A binder for this site has to cover a greasy patch of helix without falling foul of the charges around it. Leucines, a phenylalanine and a valine offer nonpolar surface, while lysines, an arginine and aspartates line the edges. The target is a DNA repair protein from Flavobacteriaceae, possibly just one domain of it.

Target sequence: MTETISEIELKYSPTTTKQDRPKIINSQSAYKVLLDNWDKDTIELYEEFKVLLLNRANEVLGIYTVSKGGLHATMVDLKLLFAVILKSASSNVILVHNHPSGNLKPSQADKQLYNKIKKVADYLDVTILDNMIISKEDYCSFVDGGY

The starting design is a 70-residue helical minibinder: DALDEIIEEFIKEAKKYPILKLYIEYLQKYKANGISPEEARNKAMKKARKEGLKELASSIGMSAKEYENQ

Predicted structure:
Amino acid sequence: MTETISEIELKYSPTTTKQDRPKIINSQSAYKVLLDNWDKDTIELYEEFKVLLLNRANEVLGIYTVSKGGLHATMVDLKLLFAVILKSASSNVILVHNHPSGNLKPSQADKQLYNKIKKVADYLDVTILDNMIISKEDYCSFVDGGY
Amino acid sequence: DALDEIIEEFIKEAKKYPILKLYIEYLQKYKANGISPEEARNKAMKKARKEGLKELASSIGMSAKEYENQ
Repeated sequence: MTETISEIELKYSPTTTKQDRPKIINSQSAYKVLLDNWDKDTIELYEEFKVLLLNRANEVLGIYTVSKGGLHATMVDLKLLFAVILKSASSNVILVHNHPSGNLKPSQADKQLYNKIKKVADYLDVTILDNMIISKEDYCSFVDGGY
Repeated sequence: DALDEIIEEFIKEAKKYPILKLYIEYLQKYKANGISPEEARNKAMKKARKEGLKELASSIGMSAKEYENQ
């Protein structure tokens, strides 16, 4: 089997009981779940854009990798992103991508993408709880940072 | 303006994804029938998800099918 860079993965097992689901209560708890489920060998090599899928109680339903982008800008296909969100029956989501360099300051492209996704989410009545940039050592939360 | 263009482009592209197309159609239908926004969203999501999973696999089948058959 050969994985593709653009593959979408649901990492959360459907057999997991409700007591086993991680619950998101703040950006730090989200970062722990995201880091625990991020390939440590690639987090410093290239950008990936993922969506953390949550139920109404903010329990983790899964994590999808929406795109992988080696050394060039990550491209996010909005129709695919929202198709995945609806497939998972998520009510709340957290957007996340990594910066391989460890520089957590949002770029203008990061801000523009977030604004575009928010507009579509509002149209579809999907709640975006946060947009996060992560590295191996730390994170930036757009909501916490006032972006 | 740019906001309207983003939504218009999304809707045009969303027609290629049955789950998105159905969700938008059901959401609008339920809201038009006076169903509360939260109930309309939940019913539309349930309907579109059930119908759209079948159509979604077909519409993106090359990549999703290869992925699912690992």

All structures and outcomes here are computed rather than measured, with changes in predicted binding read from a modelled interface score. Each variant is built on the best design so far, the incumbent, and compared with it.

## Positions 7 and 17

The first variant changes I to S at position 7 and Y to N at position 17. The binder's I7, in helix 1, rests on target V120 and Y123, and its loop residue Y17 lies against target K79 and A83. The variant ranks worse, and the model cannot place it confidently. Both mutations shrink nonpolar surface, so either could be responsible.

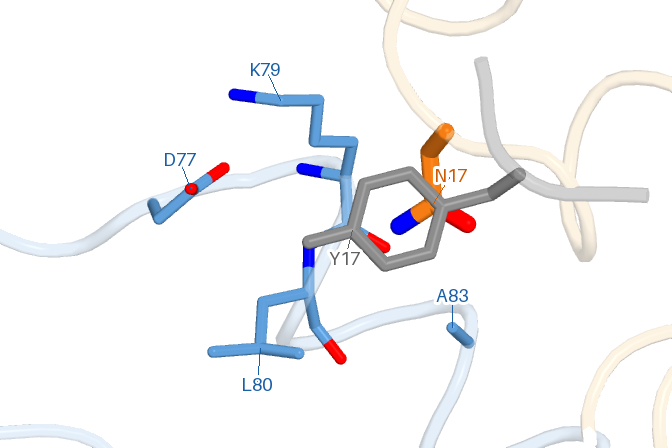
Y to N at position 17, overlaid on the earlier pose near target K79 and A83, with the old side chain gray, the new one orange and target residues blue. The close-ups each come from a single predicted structure, whose polar contacts are dashed; a bond that most other predictions lack is treated as absent in the text.

## Positions 10 and 13

Next come F to T at position 10 and E to D at position 13, both in helix 1. The phenylalanine nestles among target L78, K79, F82, V120 and L124, while the glutamate only grazes K79. This pair is inferior by the score, with no reliable pose. Threonine probably cannot fill the ring's space, though the shorter acid may also contribute.

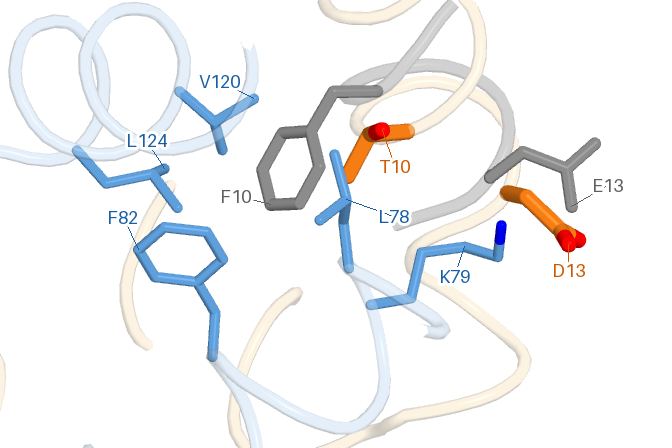
F to T at position 10 and E to D at position 13, with target L78, K79, F82, V120 and L124.

## Positions 11 and 13

I to V at position 11 trims a side chain touching target Y123, and E to Q at position 13 neutralizes the acid near target K79. The result ranks worse and has no dependable placement. Lost packing or lost charge attraction could each explain it.

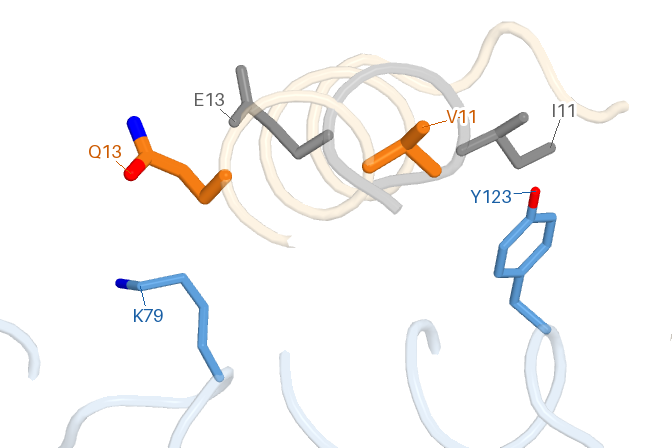
I to V at position 11 and E to Q at position 13, beside target Y123 and K79.

## Positions 41 and 49

Helix 3 receives R to I at position 41 and R to K at position 49. The first arginine hydrogen-bonds to target S91 and touches D125, close to the like charge of target R56. The second hydrogen-bonds to the backbone of target K87 and leans on A89. By the score the variant is inferior, and its pose is uncertain. Any relief from repulsion apparently fails to offset what is lost.

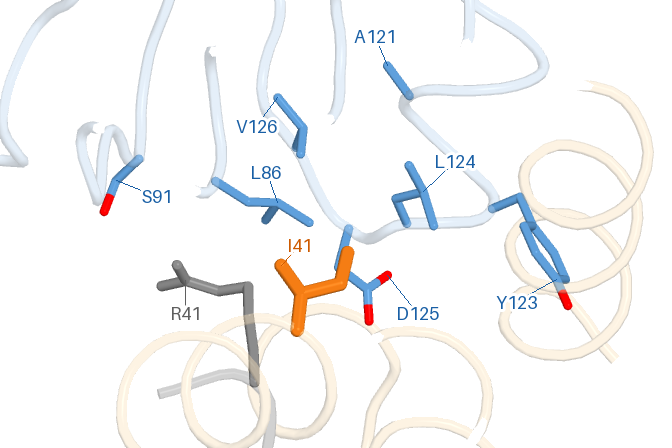
R to I at position 41, overlaid on the earlier pose near target S91, D125 and V126.

## Positions 7 and 17 again

I to S at position 7 now accompanies Y to D at position 17, replacing the residues that meet target V120 and Y123, and K79 and A83. This ranks worse, without a trustworthy pose. An aspartate might pair with the target lysine, but any such gain seems too small to replace the packing.

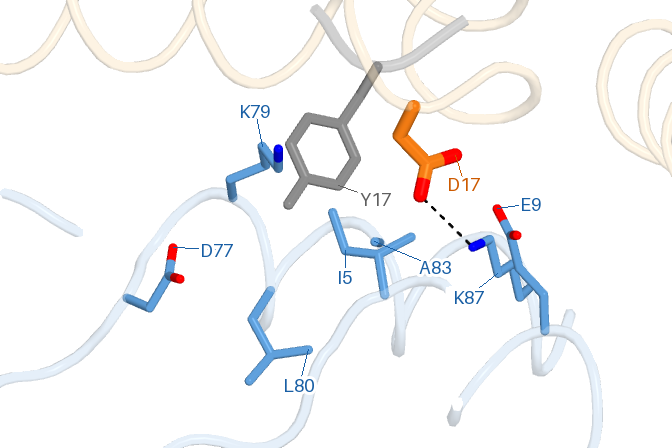
Y to D at position 17, with target K79, L80 and A83.

## Positions 16 and 42

The mutations are K to E at position 16, in helix 1, and N to D at position 42, in helix 3. Neither original residue touches the target consistently. The variant ranks better and becomes the incumbent, carrying both forward. The binder's D42 forms a salt bridge with target R56, while its E16 makes no lasting contact. The bridge is a plausible cause, but both mutations add negative charge facing a lysine-rich site.

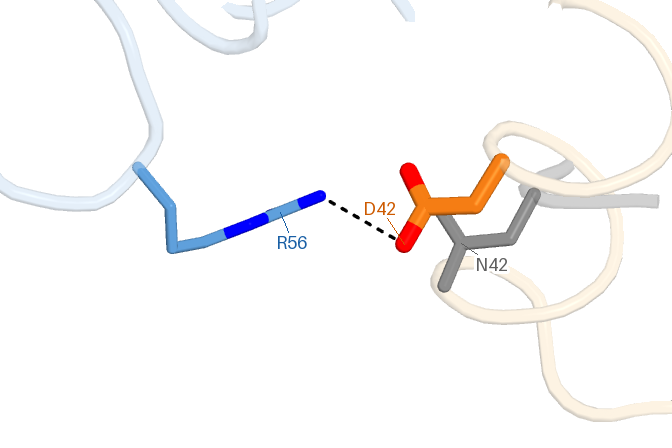
N to D at position 42, beside target R56.

## Positions 19 and 49

I to S at position 19 alters a helix 2 residue that covers target A83, L86 and K87. It comes with R to K at position 49, where arginine bonds to the backbone of target K87 and contacts A89. The combination ranks far worse, and no convincing pose emerges. Stripping nonpolar cover from the target helix is the likelier cause, though it is not tested alone.

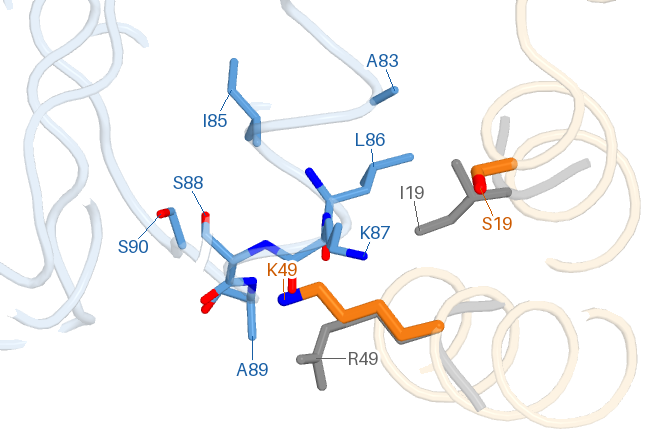
I to S at position 19 and R to K at position 49, overlaid on the earlier pose near target A83, L86, K87 and A89.

## Positions 49 and 70

R to L at position 49 replaces that same arginine beside target K87 and A89, and Q to T at position 70 changes the binder's tail, which has no stable contact. The variant ranks about level, so the incumbent stays. Leucine still touches target K87 but cannot make the backbone hydrogen bond, suggesting that this bond is dispensable.

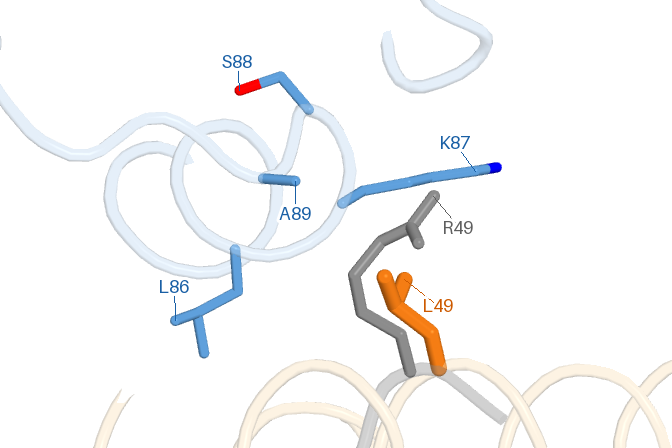
R to L at position 49, with target L86, K87 and A89.

## Positions 6 and 7

Helix 1 takes I to D at position 6, where isoleucine lies against target K116, and I to F at position 7, facing target V120 and Y123. The score judges this inferior, and the placement is doubtful. Aspartate may be a poor substitute for packing along a lysine's carbon chain, or the ring may be too bulky.

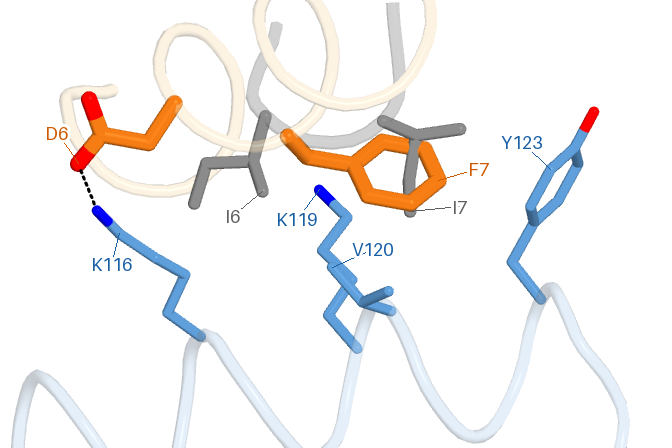
I to D at position 6 and I to F at position 7, with target K116, V120 and Y123.

## Position 17

Y to F at position 17 removes only the hydroxyl from a ring that, in the incumbent, touches target A83. The score is essentially unchanged, and the mutation is not kept. Phenylalanine contacts target K79, L80 and A83, so the ring appears able to do the job without the hydroxyl.

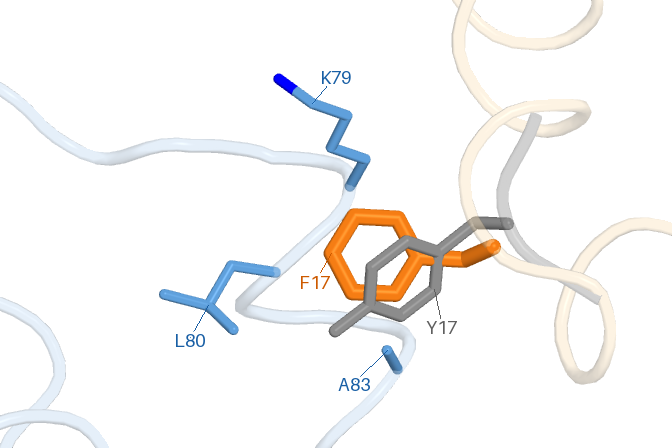
Y to F at position 17, with target K79, L80 and A83.

## Position 10

F to Y at position 10 adds a hydroxyl to the ring sitting among target L78, F82, V120 and L124. This single mutation ranks far worse, leaving the model unsure where the binder goes. The pocket probably offers neither room nor a hydrogen-bond partner for a buried polar group.

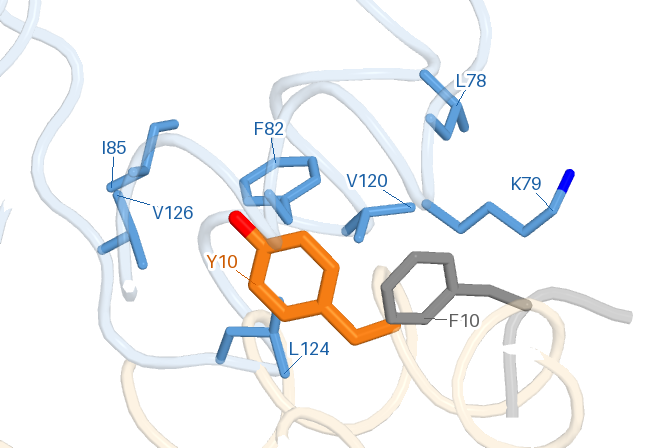
F to Y at position 10, overlaid on the earlier pose among target L78, F82, V120 and L124.

## Positions 7 and 38

I to W at position 7 enlarges the residue against target V120 and Y123. E to N at position 38, in helix 3, replaces an acid that forms a salt bridge with target R56. Together they are inferior by the score, with no settled pose. Crowding and the missing bridge are both reasonable suspects.

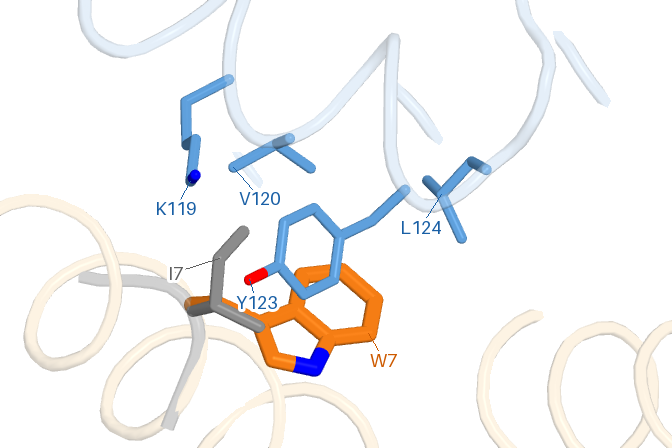
I to W at position 7, with target K119, V120 and Y123.

## Position 7

I to V at position 7 takes one carbon from the side chain facing target V120 and Y123. The variant is superior by the score and becomes the incumbent. Valine contacts target K119 and Y123, and the binder's E13 now rests against target K79. A slightly smaller branched residue may let helix 1 settle more comfortably.

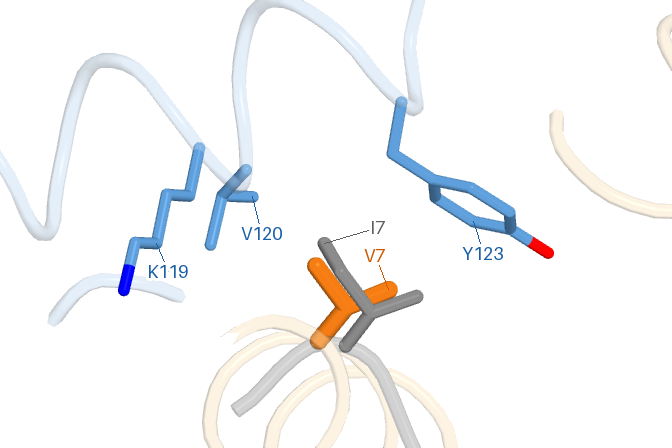
I to V at position 7, with target K119, V120 and Y123.

## Positions 41 and 52

This variant combines R to F at position 41 with G to D at position 52, both in helix 3. The arginine hydrogen-bonds to target T127 and the backbone of D125, still near target R56, while the glycine has no regular contact. It ranks far better, and both mutations enter the incumbent. The binder's F41 lies across target S91, D125 and V126, and its D52 forms a salt bridge with target K87. Reduced repulsion, the new bridge and a steadier helix without glycine could all help.

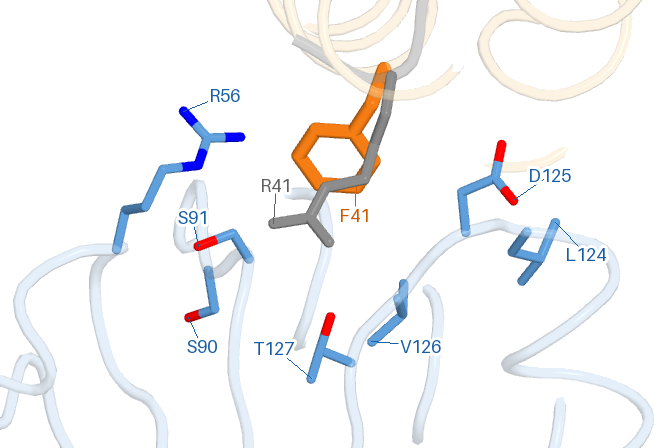
R to F at position 41, with target R56, S91, D125 and V126.

## Positions 15 and 41

K to P at position 15 changes a helix 1 residue with no persistent contact, and F to R at position 41 replaces the ring on target S91, D125 and V126. The two designs rank about the same, and the incumbent stands. Proline makes no steady contact, and arginine bonds to the backbone of target S91 and D125, again near R56. The binder's E16 also gains a salt bridge with target K79. This hints that D52 supplies much of the preceding gain, although the proline muddies the comparison.

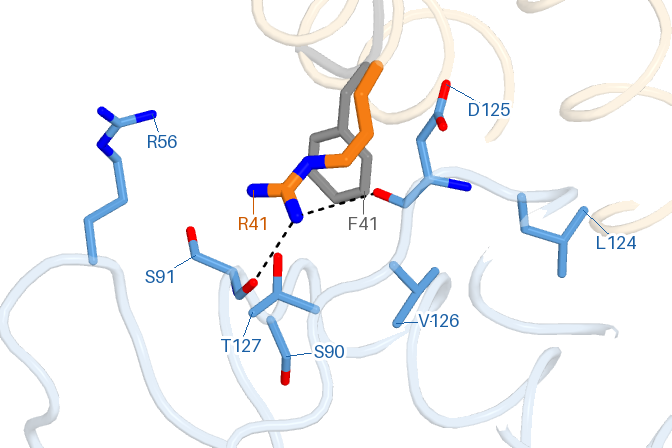
F to R at position 41, with target R56, S91, D125 and V126.

## Positions 7 and 17 revisited

V to A at position 7 shrinks the residue touching target K119 and Y123. Y to D at position 17 replaces a ring now contacting target I5, K79, L80 and A83. The pair proves far inferior by the score and cannot be placed with confidence. Both mutations remove packing surface, and their effects cannot be separated.

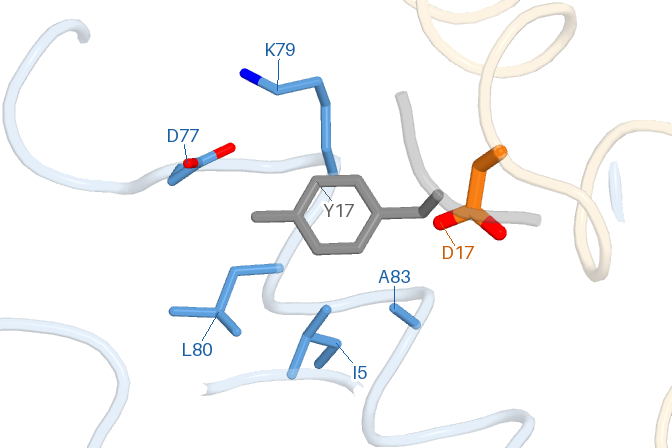
Y to D at position 17, overlaid on the earlier pose near target I5, K79, L80 and A83.

## Position 4

D to K at position 4 reverses a charge near the binder's N terminus, where aspartate forms a salt bridge with target K119. The variant ranks worse and is dropped. The new lysine finds no steady partner, and the binder's L3 shifts from target Y123 to K119. Swapping attraction for repulsion is the likely reason.

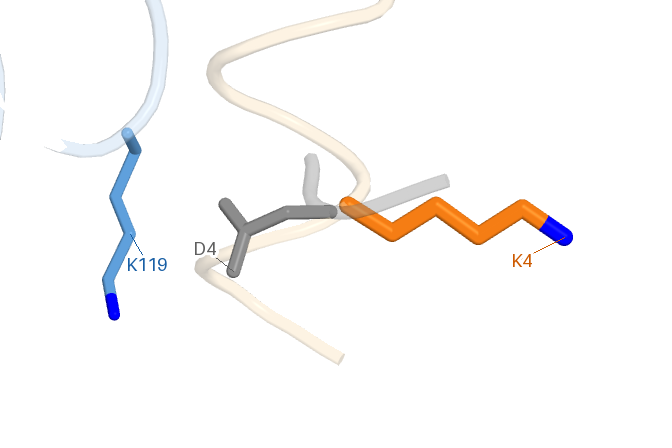
D to K at position 4, beside target K119.

## What this target wants

The best design is the last incumbent, which ranks far better than the start and has a confidently predicted interface. It carries I to V at position 7, K to E at position 16, R to F at position 41, N to D at position 42 and G to D at position 52.

Final sequence: DALDEIVEEFIKEAKEYPILKLYIEYLQKYKANGISPEEAFDKAMKKARKEDLKELASSIGMSAKEYENQ

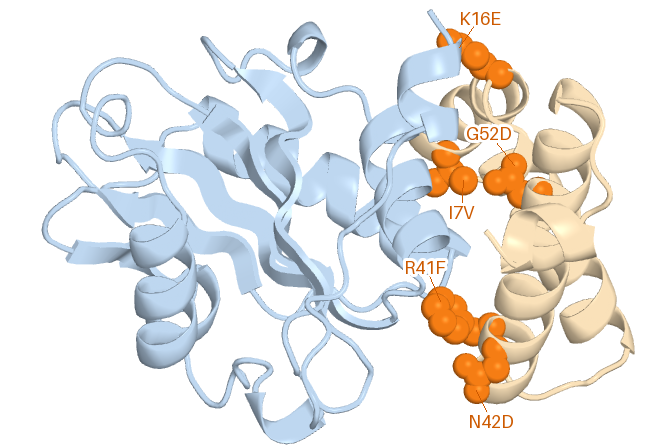
The final complex, with the target pale blue, the binder pale orange and side chains that differ from the start as orange spheres.

The predictions favor a closely fitted nonpolar center. On the binder, keep phenylalanine at position 10, in the pocket formed by target L78, F82, V120 and L124. Valine is preferred at position 7, and either tyrosine or phenylalanine suits position 17. Binder I19, L20, Y23, I24 and M45 cover the surface around target A83, L86 and L124, though none is tested alone.

At the rim, the predictions favor acids facing the target's positive charges: binder D4 with K119, E38 and D42 with R56, and D52 with K87. Only D4 is tested in isolation. Binder positions 41 and 49 look more flexible, accommodating phenylalanine or arginine at the former and arginine or leucine at the latter.

The clearest things to avoid, by these predictions, are a hydroxyl on the binder's ring at position 10 and a lysine at position 4. Paired mutations also caution against small polar residues at positions 17 and 19, and against going much smaller or larger than valine at position 7.